Interviewer: What is the target, and where does the binder sit?

Designer: The target is a bacterial ester cyclase. The site is a face of its beta strands and nearby loops, met by helices 2 and 3 of a 67-residue minibinder. All structures and outcomes here are computed predictions, not measurements.

Interviewer: The target sequence is: MATMTDTAARTAHLLALMRKGDDAFNVRDFAAVDTVHHPQMVAHITGNAQPIYGSVKHGEAMQQMLRIFPDMHVQTPYPVQLGSGDWITVVSRATGTFTGEMVLPNGKVIAPTGKKFDVDLGQTTKWDGDRLIIISAFWDAALQAKQLGLG

The starting binder, our first reference, is: SKVDELKERLAALMKKKGMESYFSMVLQVTLSMAKMMAGDGSDDDLEEAKEEVLELLIEYFEDADDD

Structure prediction before any mutation:
């Protein structure tokens, strides 16, 4: 078992890397985002029936989200943050404005409502060295839909 | 159970810190982190992981009081 000091140092290091990724996302520096992602990463996202496999596909999903919500923002620093070994958990907020067209899997296009969402965002991550290998992202999708005029 | 006791302690601590609005999400991320830590382990492994995560959260909120 690692000592308290070793565990605390690992947690601080990973929190800094996770924040670097979210700060980079917030300014659309995807090259910097990629520096903290593992090529074989797996993302479990609220509302998706299937995980997203690989950093390339994850990047494509980020781009799709930003076409719908061009001003999407993930709050940093995180109001709640903890870690154990290679695992990090944070709680913050996510915001965005529905200004781009939303294309559903069946091809239906939902026109933007111009409304904003503002929800608690939970993220739990596993790290392989300095690269994120597993992420689960959580928010109240029903609340978000209601805020956006879709519920 | 010990998980229930820890949740009650955490809720009281978060309320004391003015952070009670985050409690529902904190419980969701607790379960998520515990599942990742336990992997394909037994129900007992999952419960132990939940206890560990809740104890880390209590420690985190207690340390935040030291500002």
């Amino acid at each position: 078992m690692a000592t308290m000091t070793d565990t605390a140092a690992r947690t601080a290091h990973l929190l800094a890397l996770m924040r670097k990724g979210d700060d980079a996302f917030n300014v659309r520096d995807f090259a910097a985002v990629d520096t903290v992602h593992h090529p074989q990463m797996v993302a479990h996202i609220t509302g998706n029936a299937q995980p997203i496999y690989g950093s390339v596909k994850h990047g494509e999903a980020m781009q799709q989200m930003l076409r719908i919500f061009p001003d999407m923002h993930v709050q940093t620093p995180y109001p709640v943050q903890l870690g154990s070994g290679d695992w990090i958990t944070v709680v913050s907020r996510a915001t965005g404005t529905f200004t781009g067209e939303m294309v559903l899997p069946n091809g239906k296009v939902i026109a933007p409502t111009g409304k904003k969402f503002d929800v608690d965002l939970g993220q739990t991550t596993k790290w392989d060295g300095d690269r994120l290998i597993i992420i689960s992202a959580f928010w109240d999708a029903a609340l978000q839909a209601k805020q956006l005029g879709l519920g | 159970s010990k998980v229930d006791e820890l949740k009650e302690r955490l809720a009281a601590l978060m309320k004391k810190k003015g952070m009670e609005s985050y409690f529902s999400m904190v419980l969701q991320v607790t379960l998520s982190m515990a599942k990742m830590m336990a992997g394909d382990g037994s129900d007992d492994d999952l419960e132990e992981a939940k206890e560990e995560v809740l104890e880390l959260l209590i420690e985190y909120f207690e340390d935040a009081d030291d500002d």

Any binding penalty from the binder mutations M19->Q, S32->T, M37->E and Y60->I together?

Designer: Yes, a large predicted penalty. In the reference, M19, S32 and M37 on helix 2 touch target P79, F138 and W87 respectively, while Y60 on helix 3 lies against target V80 and Q81. The mutant cannot be placed reliably. Lost hydrophobic contact may be why, but no single mutation can be blamed.

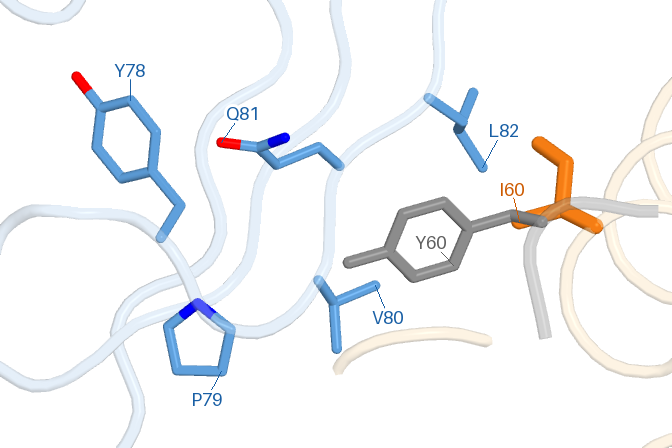
Y60->I near target P79, V80 and Q81, with the old side chain gray, the new one orange and target residues blue. Throughout, dashed lines are the polar contacts of just the one model drawn; the text counts only contacts that most of the models share.

Interviewer: Rate L57->R: helps, hurts, or neutral?

Designer: Neutral in the prediction, so the reference stays. Arginine keeps this helix 3 position's contact with target L82, probably through its long carbon stem, and hydrogen-bonds to target T89. Elsewhere, contacts are both gained and lost.

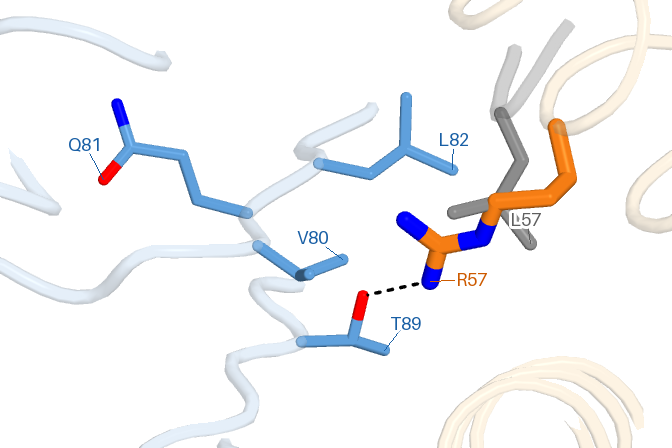
L57->R beside target V80, L82 and T89.

Interviewer: Is binding impaired by M25->F?

Designer: Yes, predicted binding is impaired. M25, on helix 2, lies across target V91, D120, L121, G122 and F138. Phenylalanine keeps these and reaches target W139, while binder M36 loses target I134. A rigid ring may fit this surface less well than a flexible chain.

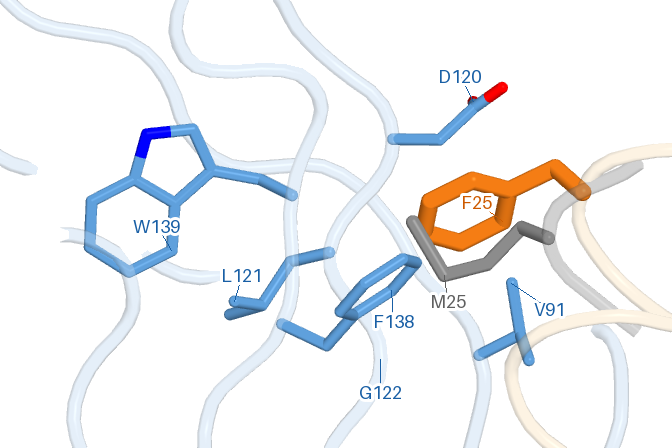
M25->F among target V91, D120, F138 and W139.

Interviewer: In which direction do Y22->H, V26->T, M36->L and L56->F push binding?

Designer: Downward, as modelled. On helix 2, H22 adds a hydrogen bond to target D120, but T26 only grazes target V80, where valine packs, and L36 keeps target W87 while losing T124 and I134. Position 56, on helix 3, stays on target L82. Thinner packing may outweigh the new bond.

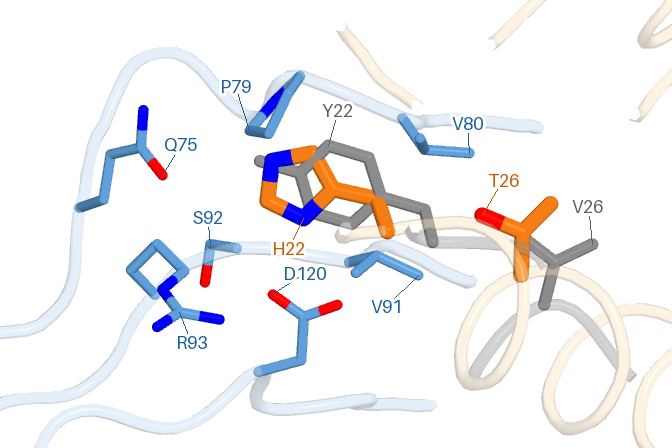
Y22->H and V26->T near target P79, V80, V91 and D120.

Interviewer: Does V26->I make this a weaker binder?

Designer: Yes, it is predicted to be weaker. Isoleucine retains target V80 and adds V91, while binder M37 comes away from target W87. The extra bulk might shift the helix, though the contacts don't settle it.

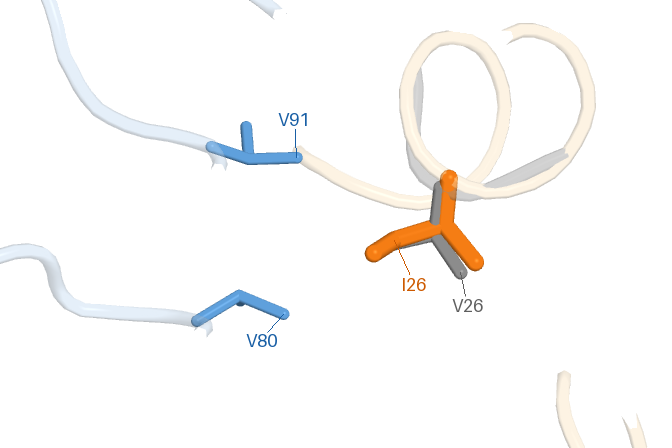
V26->I beside target V80 and V91.

Interviewer: Any binding penalty from Y60->F?

Designer: None; it's a large predicted bonus, and this mutant becomes the reference. Tyrosine hydrogen-bonds to the backbone of target P79. Phenylalanine gives up that bond and rests against P79, still touching target V80 and Q81. Only a hydroxyl is removed, so perhaps burying it costs more than its bond repays.

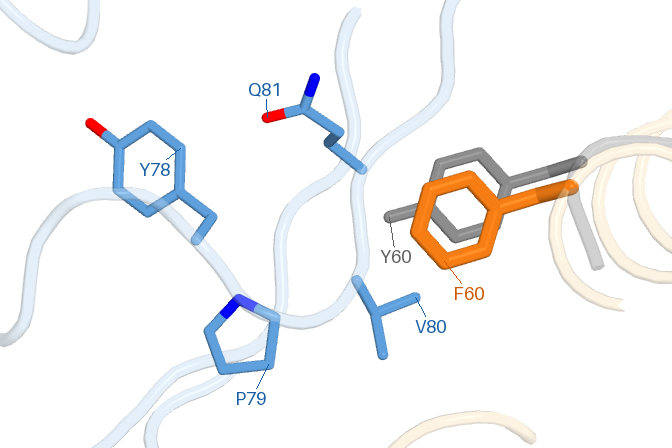
Y60->F beside target Y78, P79, V80 and Q81.

Interviewer: Does M19->Q alone help, hurt, or do neither?

Designer: It hurts predicted binding. Methionine leans on target P79, whereas glutamine finds no lasting contact. A polar amide is probably a poorer partner for proline's nonpolar ring.

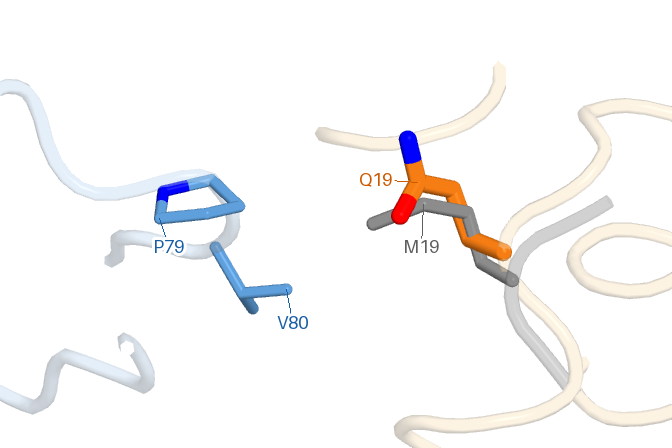
M19->Q near target P79 and V80.

Interviewer: Is binding impaired by S32->A, M33->R, E52->K and F60->L?

Designer: Yes, severely in the prediction, which gives no dependable placement. In the reference, S32 and helix 3's E52 hydrogen-bond to target T124 and S84 respectively, and M33 covers target L82, G83 and W87. The mutant replaces both bonding groups, brings charge to a hydrophobic patch and removes the ring at 60. Any of these could contribute.

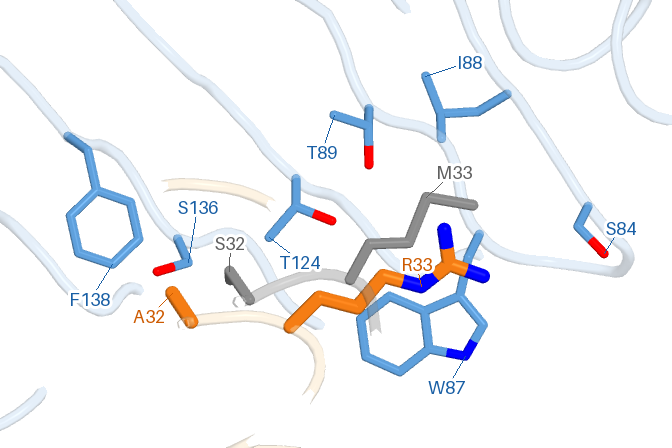
M33->R and S32->A near target W87, T89, T124 and F138.

Interviewer: Which way do Q28->V, M33->F, M36->T and L56->Y push binding?

Designer: Sharply downward, as computed. V28, on helix 2, settles on target F138, which glutamine only brushes. F33 adds target S84 and T89, and Y56 adds target M4. But T36 loses target T124, and binder M37, E52 and F60 lose target W87, S84 and P79 respectively. The new rings may displace their neighbours.

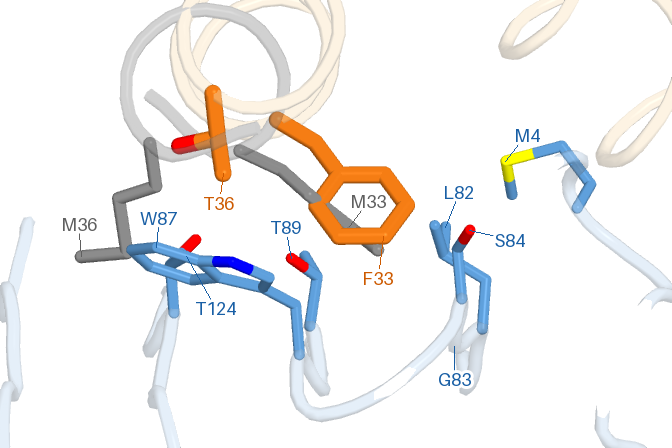
M33->F and M36->T near target L82, S84, W87 and T124.

Interviewer: Would V26->W, V29->E and E52->T make it a weaker binder?

Designer: Yes, far weaker by prediction, with no trustworthy bound arrangement. In the reference, V26 meets target V80, and V29, a helical turn along, meets target T89, V91 and G122. Tryptophan may be too large here, and glutamate would likely bury a charge. E52, the hydrogen-bond partner of target S84, also goes.

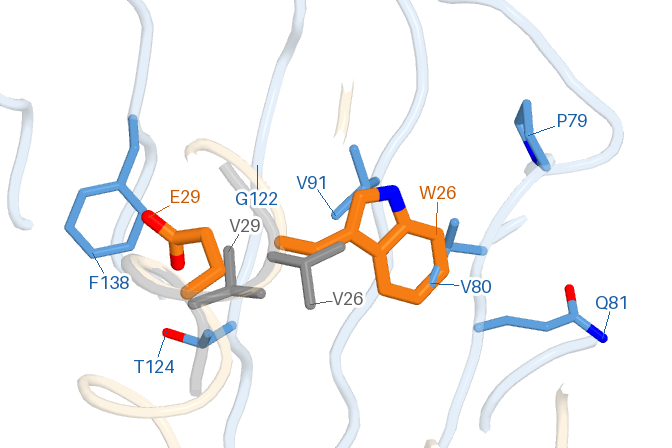
V29->E and V26->W, with the mutant laid onto the reference's pose, near target V80, V91, G122 and F138.

Interviewer: Any binding penalty from Y22->R, L56->M, L57->F and A64->Y?

Designer: None; it's a predicted bonus, and all four enter the reference. Y22 packs against target P79, V91 and D120, whereas R22 forms a salt bridge with D120, despite the like charge of target R93 nearby. Both leucines touch target L82; M56 extends this to target S84, and F57 to target V80 and T89. Y64, in a loop, just skims target P79.

Charge pairing and broader packing may both help, though neither is isolated. The gain comes even as binder M19, M25 and E52 give up packing or bonding with target P79, L121 and S84 respectively.

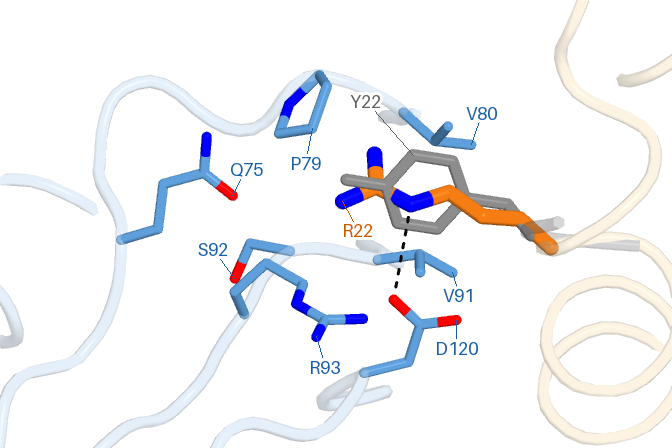
Y22->R near target P79, V91, R93 and D120.

Interviewer: How do you rate S24->P?

Designer: Neutral, as modelled, so it isn't kept. Neither residue at this helix 2 position holds a target contact, though binder M33 picks up target S84. Proline often disrupts helices, but no cost shows here.

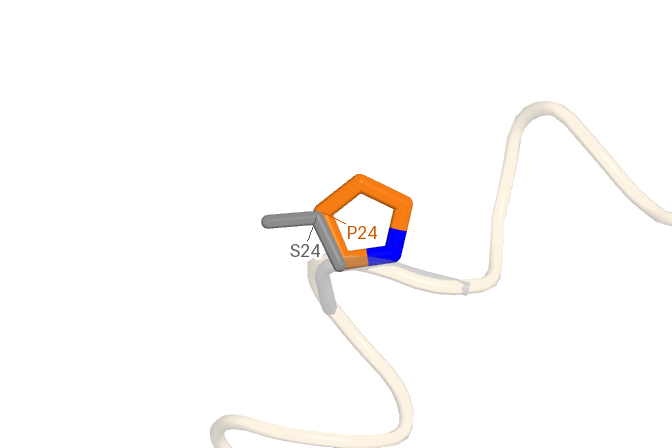
S24->P, with no target residue close enough to be drawn.

Interviewer: Is binding impaired by M25->L?

Designer: Yes, it is expected to be impaired. Leucine keeps methionine's partners and adds target L121. Among other shifts, binder V29 trades target V91 for F138, and binder M33 trades target T124 for L82. Together with the phenylalanine result, this suggests that an unbranched, flexible shape matters more at 25 than extra contact.

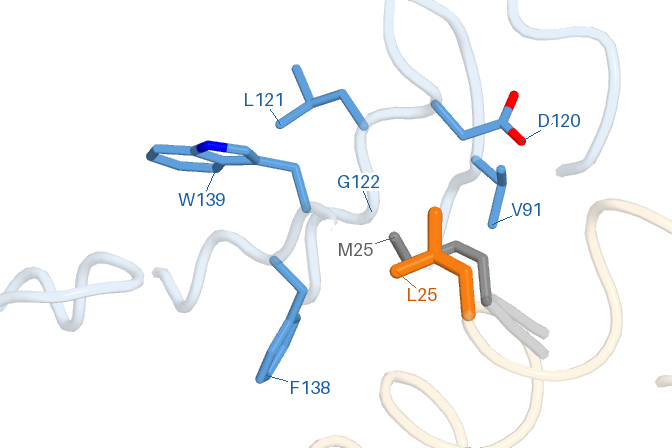
M25->L among target V91, D120, L121, G122 and F138.

Interviewer: In which direction do R22->K, M25->K and F61->Y push binding?

Designer: Steeply downward in the prediction, leaving the binder's position uncertain. K22 keeps the charge that pairs with target D120, but K25 brings charge to where methionine covers target V91 and F138. Y61 adds a hydroxyl to a helix 3 ring that meets target V80. Burying polar groups is a plausible cause.

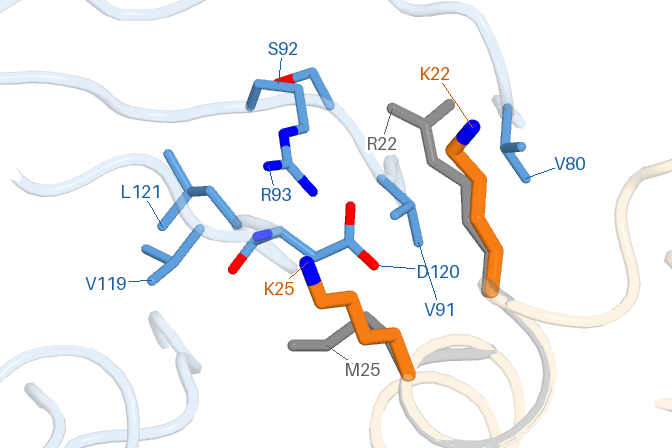
M25->K and R22->K, with the mutant laid onto the reference's pose, near target V91, R93, D120 and L121.

Interviewer: Is it a weaker binder with E52->G, V53->T, F57->H and F60->L?

Designer: Yes, much weaker, as computed. On helix 3, positions 52 and 53 lose their faint contacts with target S84 and L82. H57 lets go of target V80, and L60 leaves target V80 and Q81, keeping L82 and adding G83. Uncovering V80 may be costly, and glycine may also loosen the helix.

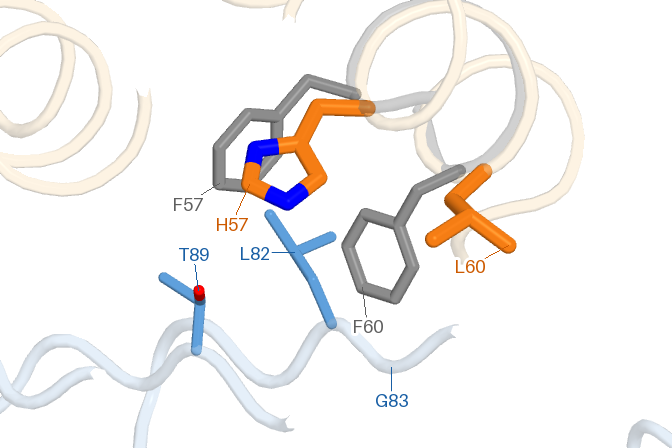
F60->L and F57->H, with the old binder laid onto the new pose, near target L82, G83 and T89.

Interviewer: Any binding penalty from A38->V, D63->K and D65->P?

Designer: None; a bonus is predicted, and this mutant becomes the reference. These positions, in helix 2, helix 3 and a loop respectively, make no stable target contact before or after. Binder R22 gains packing with target D120, and binder M36 with target K126. The effect seems indirect, and the contacts don't reveal which mutation causes it.

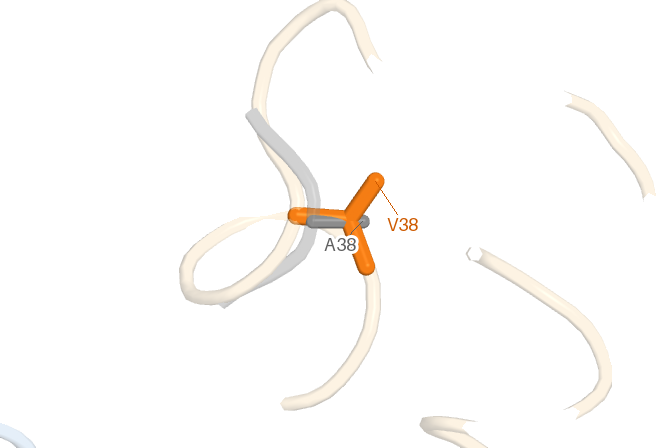
A38->V, with no target residue near enough to be drawn.

Interviewer: Which design comes out best overall?

Designer: That last reference, predicted to be far better than the start, with a confidently modelled interface. It carries Y22->R, A38->V, L56->M, L57->F, Y60->F, D63->K, A64->Y and D65->P.

Its sequence is: SKVDELKERLAALMKKKGMESRFSMVLQVTLSMAKMMVGDGSDDDLEEAKEEVLEMFIEFFEKYPDD

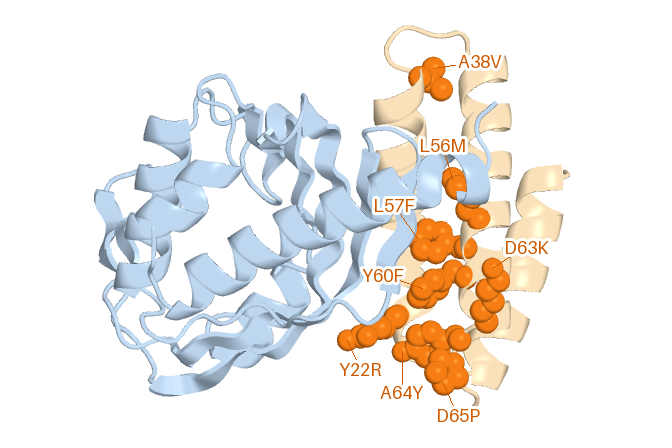
The whole final complex, with the target pale blue, the binder pale orange and side chains that differ from the start as orange spheres.

Interviewer: What does this target want from a binder?

Designer: The predictions favor a closely fitted, mostly hydrophobic face. On binder helix 3, that means phenylalanines at 57, 60 and 61 around target V80, and methionine at 56 on target L82 and S84. The clearest single lesson is phenylalanine over tyrosine at 60, even at the price of a hydrogen bond.

On binder helix 2, they favor flexible methionine at 25 over target V91 and F138, compact valines at 26 and 29, and methionines at 33, 36 and 37 around target W87. Binder R22 pairs with target D120, and binder S32 hydrogen-bonds to target T124. Of these helix 2 positions, only 25 and 26 are tested alone, so the rest are less certain.

The predictions argue against a ring or branch at 25, extra bulk at 26 and glutamine at 19. Combined mutants also warn against charge at 25, 29, 33 or 37, and against losing the ring at 60. On this surface, a side chain's fit appears to matter more than its reach.